Q: The target is an outer membrane beta-barrel protein from the Bacteroidota/Chlorobiota group: MFKQLLTTTSFILILISVTANSAFSQIGLGVTYEIRDEKPTNGFGVHAQLALLNLPMVSLSARAHYSNYSEDNSLTVGNVSYNQEIKSSEFGATAIVSVGLGLFSPYVGLGIGWQNFSVESALADQIADEFDIDVDNEENAAKYFGVIGAAVSPIPLLRPFFEYRYAGITKNNLGPSSNGTWVFGLQIRF

The starting minibinder is: SQFDRTLDLIRSAKEFVKEATEEYGDESDNIETFLELASDILDIIEDFVEWLEEPYYAAERRRRHQ

Folding the sequences together gives this model.
């Protein structure tokens, strides 16, 4: 976990360092509310976005994001109820191509990510203790995704957006092998 | 030019991903997969930027010679 976090953090820092070194003129920072079509369904994210190319009607940007999801669940075995907590976190980087149509900017993108998925369960802990077996309750997976969305710029500095993110998740035994996510976000641009 | 600057950034990122793959790729199949995806995405972005470069400079030359 520490080495994986360090590797992901290093990748993000290098992307930021390489882009910042070129003195790019437009940086966006923002927050998102995210709704997945699989559990855990609700999440919150933060992101940074940098403009890389600005052409007359087309721009290319890079985005780095971190999202966190959790959902509580209950499992009843016999007369005993056990709580479960399903958690997912994600780091990602996305290349975004936007077209400017006045205040409205539709866009598409491709990206990669790293997902941690975990289930905390008293029942699983009890089974592991009683039968002296190893029960996996956490899994990391690489993911790739495409996005389609649109942003509007109703006033300077403010850029609300909405997008749909569809992801393929590699080697995910505890959770789904793919998911779709609706993202509702607000970005401040400098 | 902004194309040269952007391509230099992409190529530097590709070099970093190559170095990270050599250092960490054997530790886990998931890390190796993530780094391969990063390399593939960077190749796609590089190709897209190069694809935009030709028409941009062609249009720029026409403006200068009109």
């Amino acid at each position: 976990m520490f080495k994986q976090l360090l590797t992901t953090t290093s990748f993000i820092l290098i992307l930021i360092s390489v882009t910042a070194n070129s003195a790019f003129s437009q940086i966006g920072l923002g927050v998102t509310y995210e709704i997945r079509d699989e559990k855990p369904t609700n999440g919150f994210g933060v992101h940074a976005q940098l403009a890389l190319l600005n052409l007359p009607m087309v721009s290319l940007s890079a985005r780095a994001h971190y999202s966190n999801y959790s959902e509580d669940n209950s499992l009843t075995v016999g007369n005993v109820s056990y709580n479960q907590e399903i958690k997912s976190s994600e780091f990602g980087a996305t290349a975004i191509v936007s077209v400017g149509l006045g205040l409205f900017s539709p866009y598409v993108g491709l990206g990669i990510g790293w997902q941690n998925f975990s289930v905390e369960s008293a029942l699983a802990d009890q089974i592991a203790d009683e039968f002296d077996i190893d029960v996996d309750n956490e899994e990391n997976a690489a993911k790739y995704f495409g996005v389609i969305g649109a942003a509007v710029s109703p006033i300077p500095l403010l850029r609300p957006f909405f997008e749909y993110r569809y992801a393929g998740i590699t080697k995910n035994n505890l959770g789904p092998s793919s998911n779709g996510t609706w993202v509702f976000g607000l970005q401040i641009r400098f | 030019s902004q194309f040269d600057r952007t391509l230099d950034l992409i190529r530097s990122a590709k070099e970093f991903v190559k170095e990270a793959t050599e250092e960490y790729g054997d530790e886990s199949d998931n890390i190796e997969t993530f780094l391969e995806l990063a390399s593939d995405i960077l190749d796609i972005i590089e190709d897209f930027v190069e694809w935009l470069e030709e028409p941009y400079y062609a249009a720029e030359r026409r403006r200068r010679h009109q």

A: Every structure here, and every judgment of stronger, weaker or unchanged binding, comes from computation rather than measurement.

Q: The binder's Thr33, in its second helix, rests against target Ala142 and Thr170. Would Thr33Asp make the binder better?

A: Probably not; it looks worse, and no reliable bound arrangement emerges. In this setting, trading threonine's methyl group for a charge may cost useful packing.

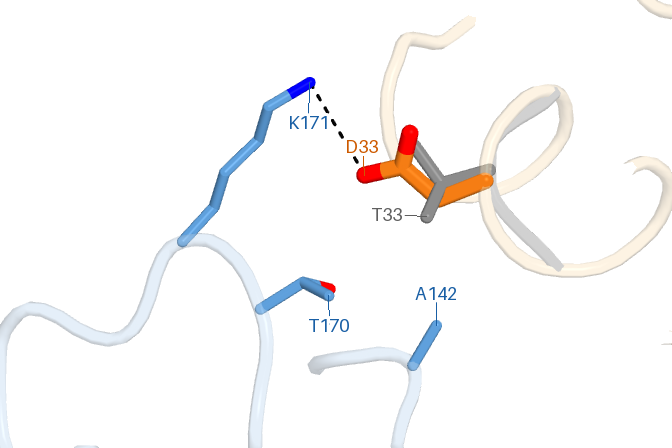
Thr33Asp near target Ala142, Thr170 and Lys171, with the old side chain gray, the new one orange and target residues blue. In every panel, a dashed line is a polar contact in that particular model; the text counts only contacts that most of the models share.

Q: In the same helix, Ala38 grazes target Ile112 and Phe48 lies against target Val97. What's the verdict on Ala38Lys/Phe48Gln?

A: Unfavorable: much weaker predicted binding, with the binder's placement uncertain. Both swaps bring polar groups to greasy strand residues, so either could be responsible.

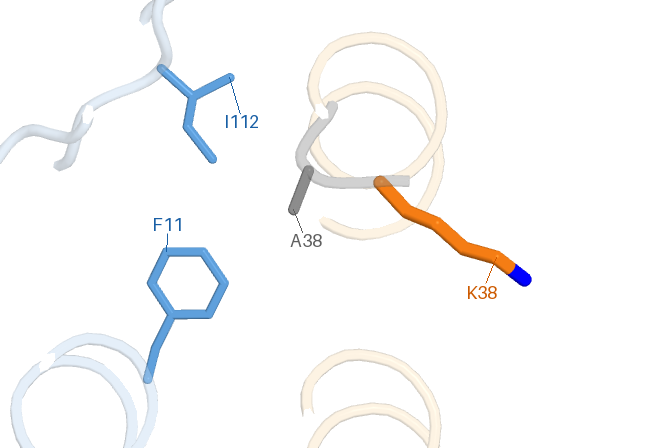
Ala38Lys, overlaid on the earlier pose, near target Phe11 and Ile112.

Q: Phe16, in the first helix, contacts target Ile14. Does binding get worse or better with Phe16Ala/Phe48Ile, which also replaces the ring on target Val97?

A: Worse, most likely, and the model settles on no clear pose. Both replacements are nonpolar but smaller, so lost hydrophobic coverage is a plausible cause.

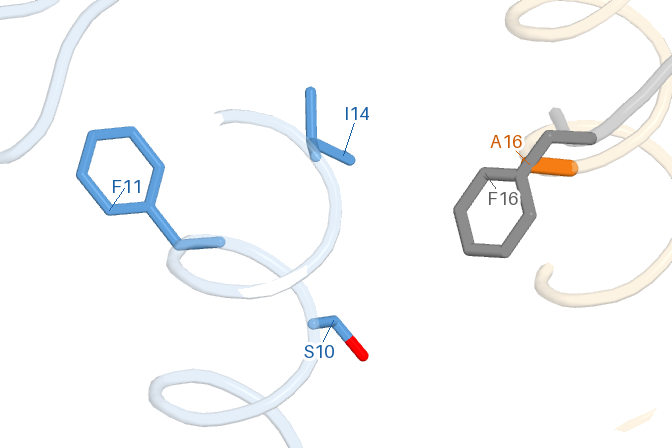
Phe16Ala near target Ser10, Phe11 and Ile14.

Q: In the second helix, Leu37 sits against target Tyr144, while Ile41 skims target Leu110, Gly111 and Ile112. Is Leu37Asp/Ile41Phe an upgrade?

A: No, more of a predicted sidegrade. Phe41 packs properly on those three residues, but Asp37 only brushes Ile112. The first helix gains contacts with target Phe24 and Leu52, while links to target Asn140, Ala142 and Lys171 disappear. Gains and losses may cancel, so the starting sequence stays.

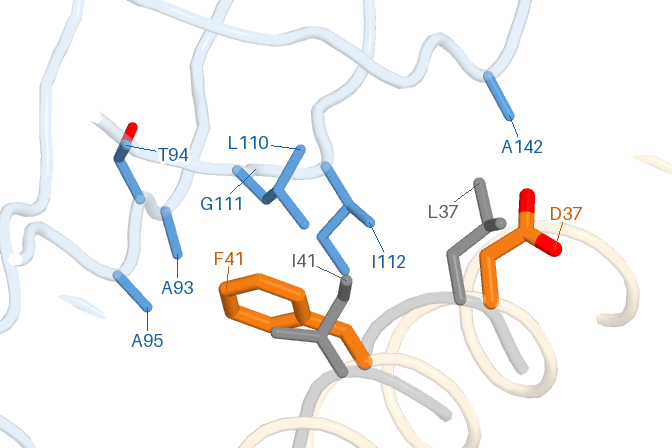
Leu37Asp/Ile41Phe near target Ala93 to Ala95, Leu110 to Ile112, and Ala142.

Q: Would Ala38Leu alone, at that light contact with target Ile112, make the binder better?

A: Probably not; it looks worse, with no dependable pose. Leucine suits greasy surroundings, so the likelier problem is too little room.

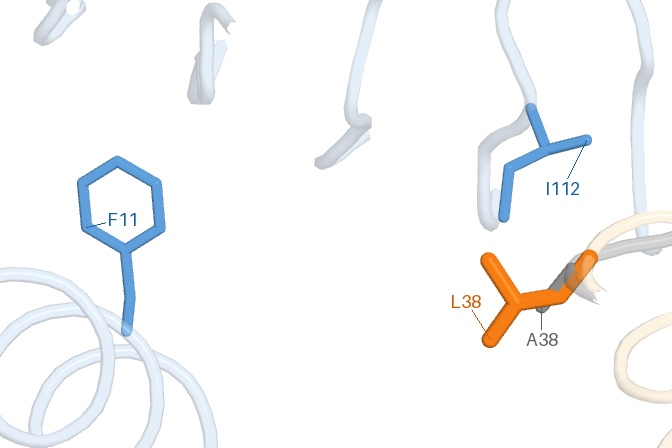
Ala38Leu near target Phe11 and Ile112.

Q: The binder's Leu9 meets target Val18, and its Leu52 lightly touches target Leu53 and Leu55. What's the verdict on Leu9Val/Leu52Trp?

A: Unfavorable: weaker predicted binding and an unresolved pose. Valine may fall short of its partner, or tryptophan may crowd the leucines.

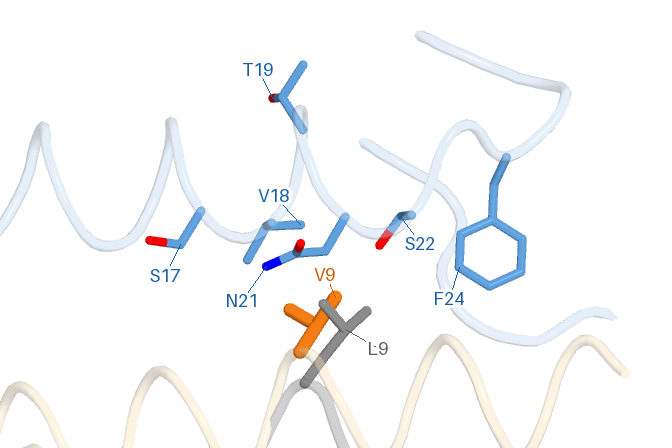
Leu9Val near target Val18, Ser22 and Phe24.

Q: The binder's Thr6 hydrogen-bonds to the backbone of target Leu52, and both Thr6 and Val49 pack against target Leu53. Is binding worse or better with Thr6Val/Val49Phe?

A: Much worse, most likely, with no convincing complex. Valine lacks threonine's hydrogen-bonding hydroxyl, and phenylalanine may overfill the space by Leu53.

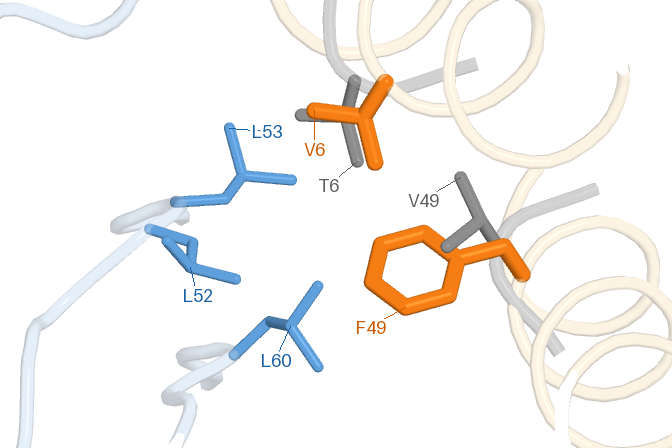
Thr6Val/Val49Phe near target Leu52, Leu53 and Leu60.

Q: The binder's Glu27 forms a salt bridge with target Lys3. Its Asn30 lies on target Trp114 and hydrogen-bonds to the backbone of target Asn140. Is Glu27Asp/Asn30Ala an upgrade?

A: Yes, a predicted upgrade, and now the best design so far. Asp27 keeps the salt bridge, and Ala30 stays on Trp114 without the hydrogen bond. Alanine favors helices and may suit that ring, though the contacts don't clearly explain the gain.

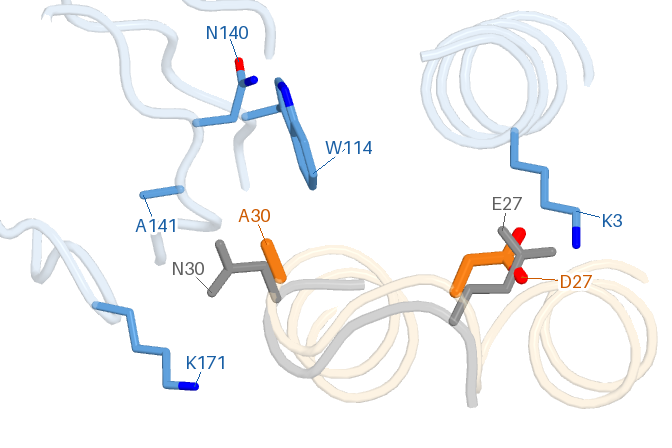
Glu27Asp/Asn30Ala near target Lys3, Trp114 and Asn140.

Q: Ala38 still grazes target Ile112, and Ile44 rests on target Leu110. Would Ala38Gly/Ile44Leu improve this new design?

A: Probably not; it looks unchanged, so neither swap is kept. Gly38 still brushes Ile112, while Leu44 loosens its contact with Leu110. Position 38 seems to tolerate shrinking better than growing.

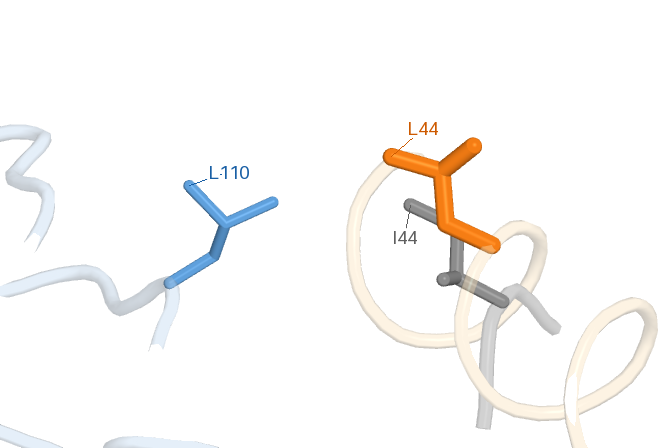
Ile44Leu beside target Leu110.

Q: The binder's Phe34 covers target Ile112, Gly113, Trp114 and Ala142, and its Val49 meets target Leu53. What's the verdict on Phe34Tyr/Val49Phe?

A: Unfavorable: far weaker predicted binding, without a trustworthy pose. Tyrosine might bury a hydroxyl in a nonpolar patch. However, both mutants containing Val49Phe fare very badly, so that swap is also suspect.

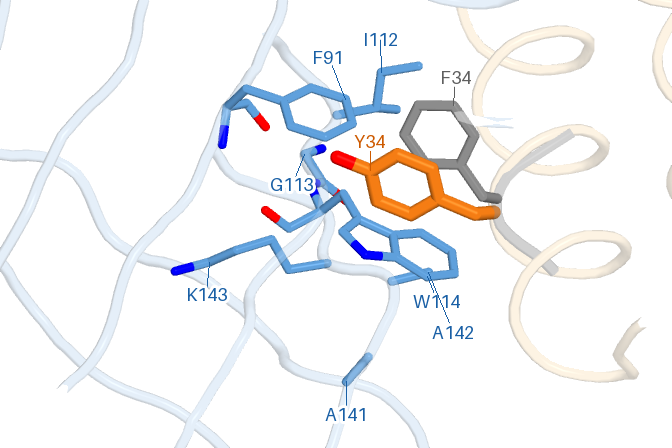
Phe34Tyr, overlaid on the earlier pose, near target Ile112, Gly113, Trp114 and Ala142.

Q: The binder's Phe3 lies against target Leu53 and Leu55, while Ser28, between the helices, has no lasting target contact. Does binding get worse or better with Phe3Trp/Ser28Thr?

A: Much worse, most likely, and the placement becomes unclear. The larger ring may fit the leucines poorly, or threonine may disturb the turn.

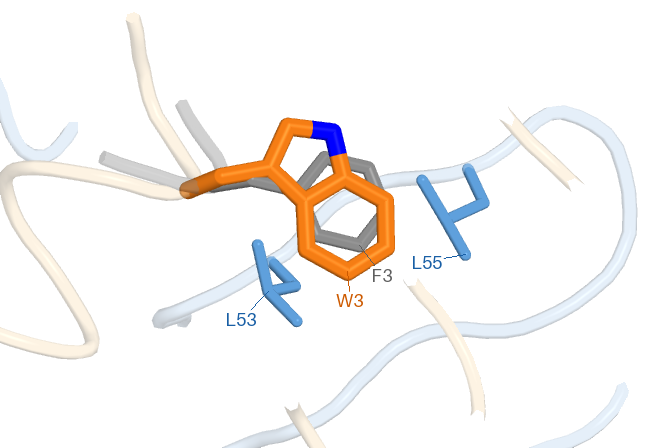
Phe3Trp near target Leu53 and Leu55.

Q: The binder's Asp27 pairs with target Lys3, and its Trp51 makes no regular target contact. Is Asp27Glu/Trp51Phe an upgrade?

A: No, a predicted sidegrade, and it isn't kept. Neither new residue holds a steady contact. Losing the salt bridge at no evident cost hints that it matters little, and that Asn30Ala may have supplied the earlier gain.

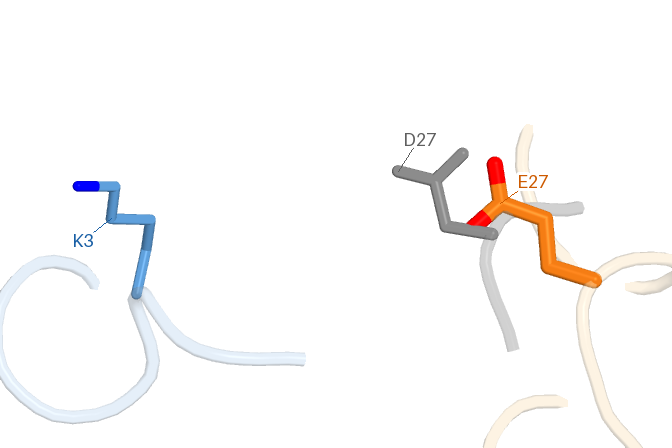
Asp27Glu near target Lys3.

Q: Thr33 still touches target Ala142 and Thr170, while Asp43 has no persistent target partner. Would Thr33Asp/Asp43Asn make the binder better?

A: Probably, yes, and it becomes the best design so far. Asp33 hydrogen-bonds to Thr170, while Asn43 remains without a partner. Since Thr33Asp alone looked worse in the starting design, its value seems to depend on context. The swaps at 27 and 30 might help it settle, or removing the charge at 43 might help.

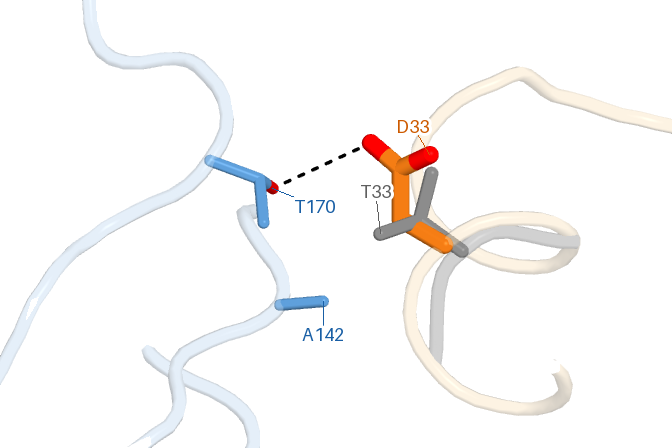
Thr33Asp near target Ala142 and Thr170.

Q: The binder's Gln2 contacts target Leu53 and hydrogen-bonds to the backbone of target Asn54. Its Leu52 skims target Leu53 and Leu55. What's the verdict on Gln2Phe/Leu52Phe?

A: Unfavorable: much weaker predicted binding, with no credible pose. Phenylalanine cannot make glutamine's side-chain hydrogen bond. Both mutants with a ring at binder position 52 also lose ground, though neither isolates that swap.

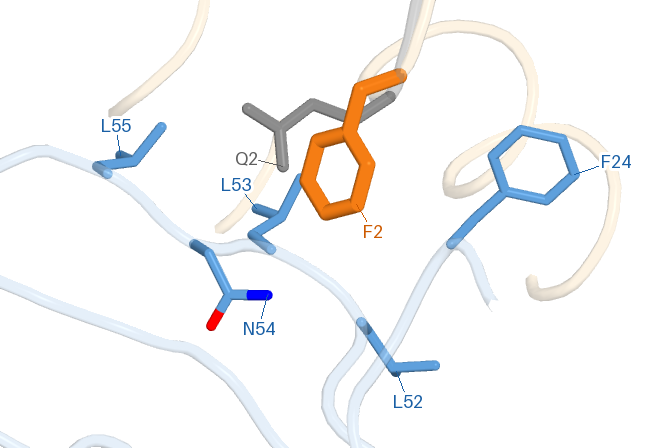
Gln2Phe, overlaid on the earlier pose, near target Phe24, Leu53 and Asn54.

Q: The binder's Ile41 now packs against target Ile112. Does binding get worse or better with Ile41Trp?

A: Better, most likely, and the swap is kept. Trp41 spreads over target Ala93, Thr94, Ala95, Leu110, Gly111 and Ile112 and hydrogen-bonds to Leu110's backbone, although binder Leu37 loses touch with Ile112. The small alanines and glycine probably leave a hollow for the broad ring, whose NH can donate a hydrogen bond. Phenylalanine's closer packing here fits that reading.

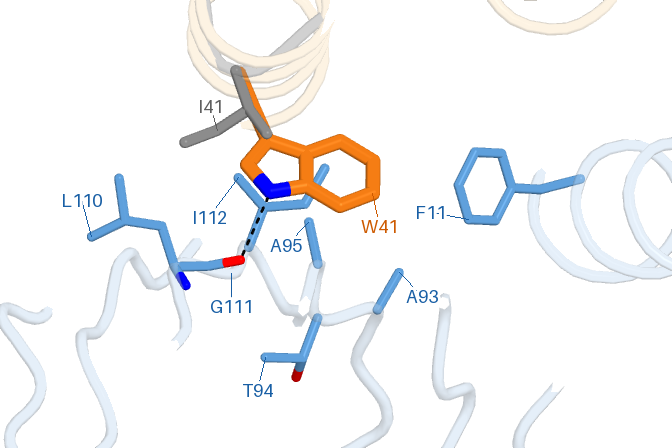
Ile41Trp, with the old binder overlaid on the new pose, near target Ala93 to Ala95 and Leu110 to Ile112.

Q: Which design is best overall?

A: The one carrying Glu27Asp/Asn30Ala/Thr33Asp/Ile41Trp/Asp43Asn, predicted to bind far better than the start, with a confidently modelled interface: SQFDRTLDLIRSAKEFVKEATEEYGDDSDAIEDFLELASDWLNIIEDFVEWLEEPYYAAERRRRHQ

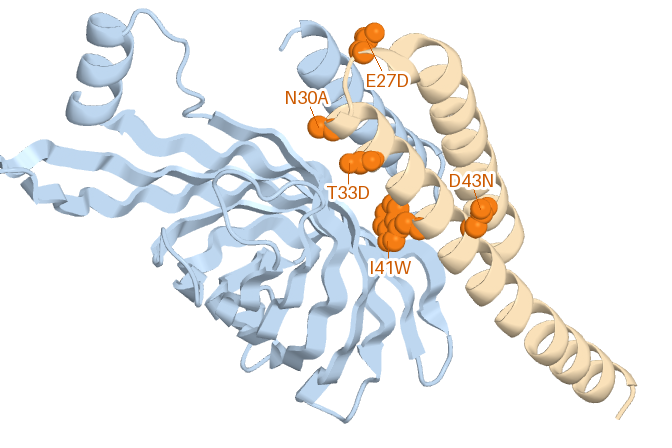
The whole final complex, with the target pale blue, the binder pale orange and side chains that differ from the start as orange spheres.

Q: What does this target want from a binder?

A: The predictions favor nonpolar side chains sized to fit its strands. The clearest gain is tryptophan at binder position 41, over target Gly111 and its neighbors. Binder Phe34 and Ala30 lie on target Trp114, Leu37 on Tyr144, Ile45 on Ala95 and Phe48 on Val97. Binder Phe3 and Val49 meet target Leu53, while Leu9 and Phe16 cover the target's helix.

Polar groups are favored where they have partners: binder Gln2 and Thr6 at the backbone of target Asn54 and Leu52, Asp29 at Lys171 and, depending on context, Asp33 at Thr170.

The predictions argue for keeping binder position 38 small. More tentatively, since these swaps came in pairs, they argue against extra bulk at 3, 49 and 52, smaller side chains at 9, 16 and 48, a hydroxyl at 34, and removing the hydrogen-bonding groups at 2 and 6.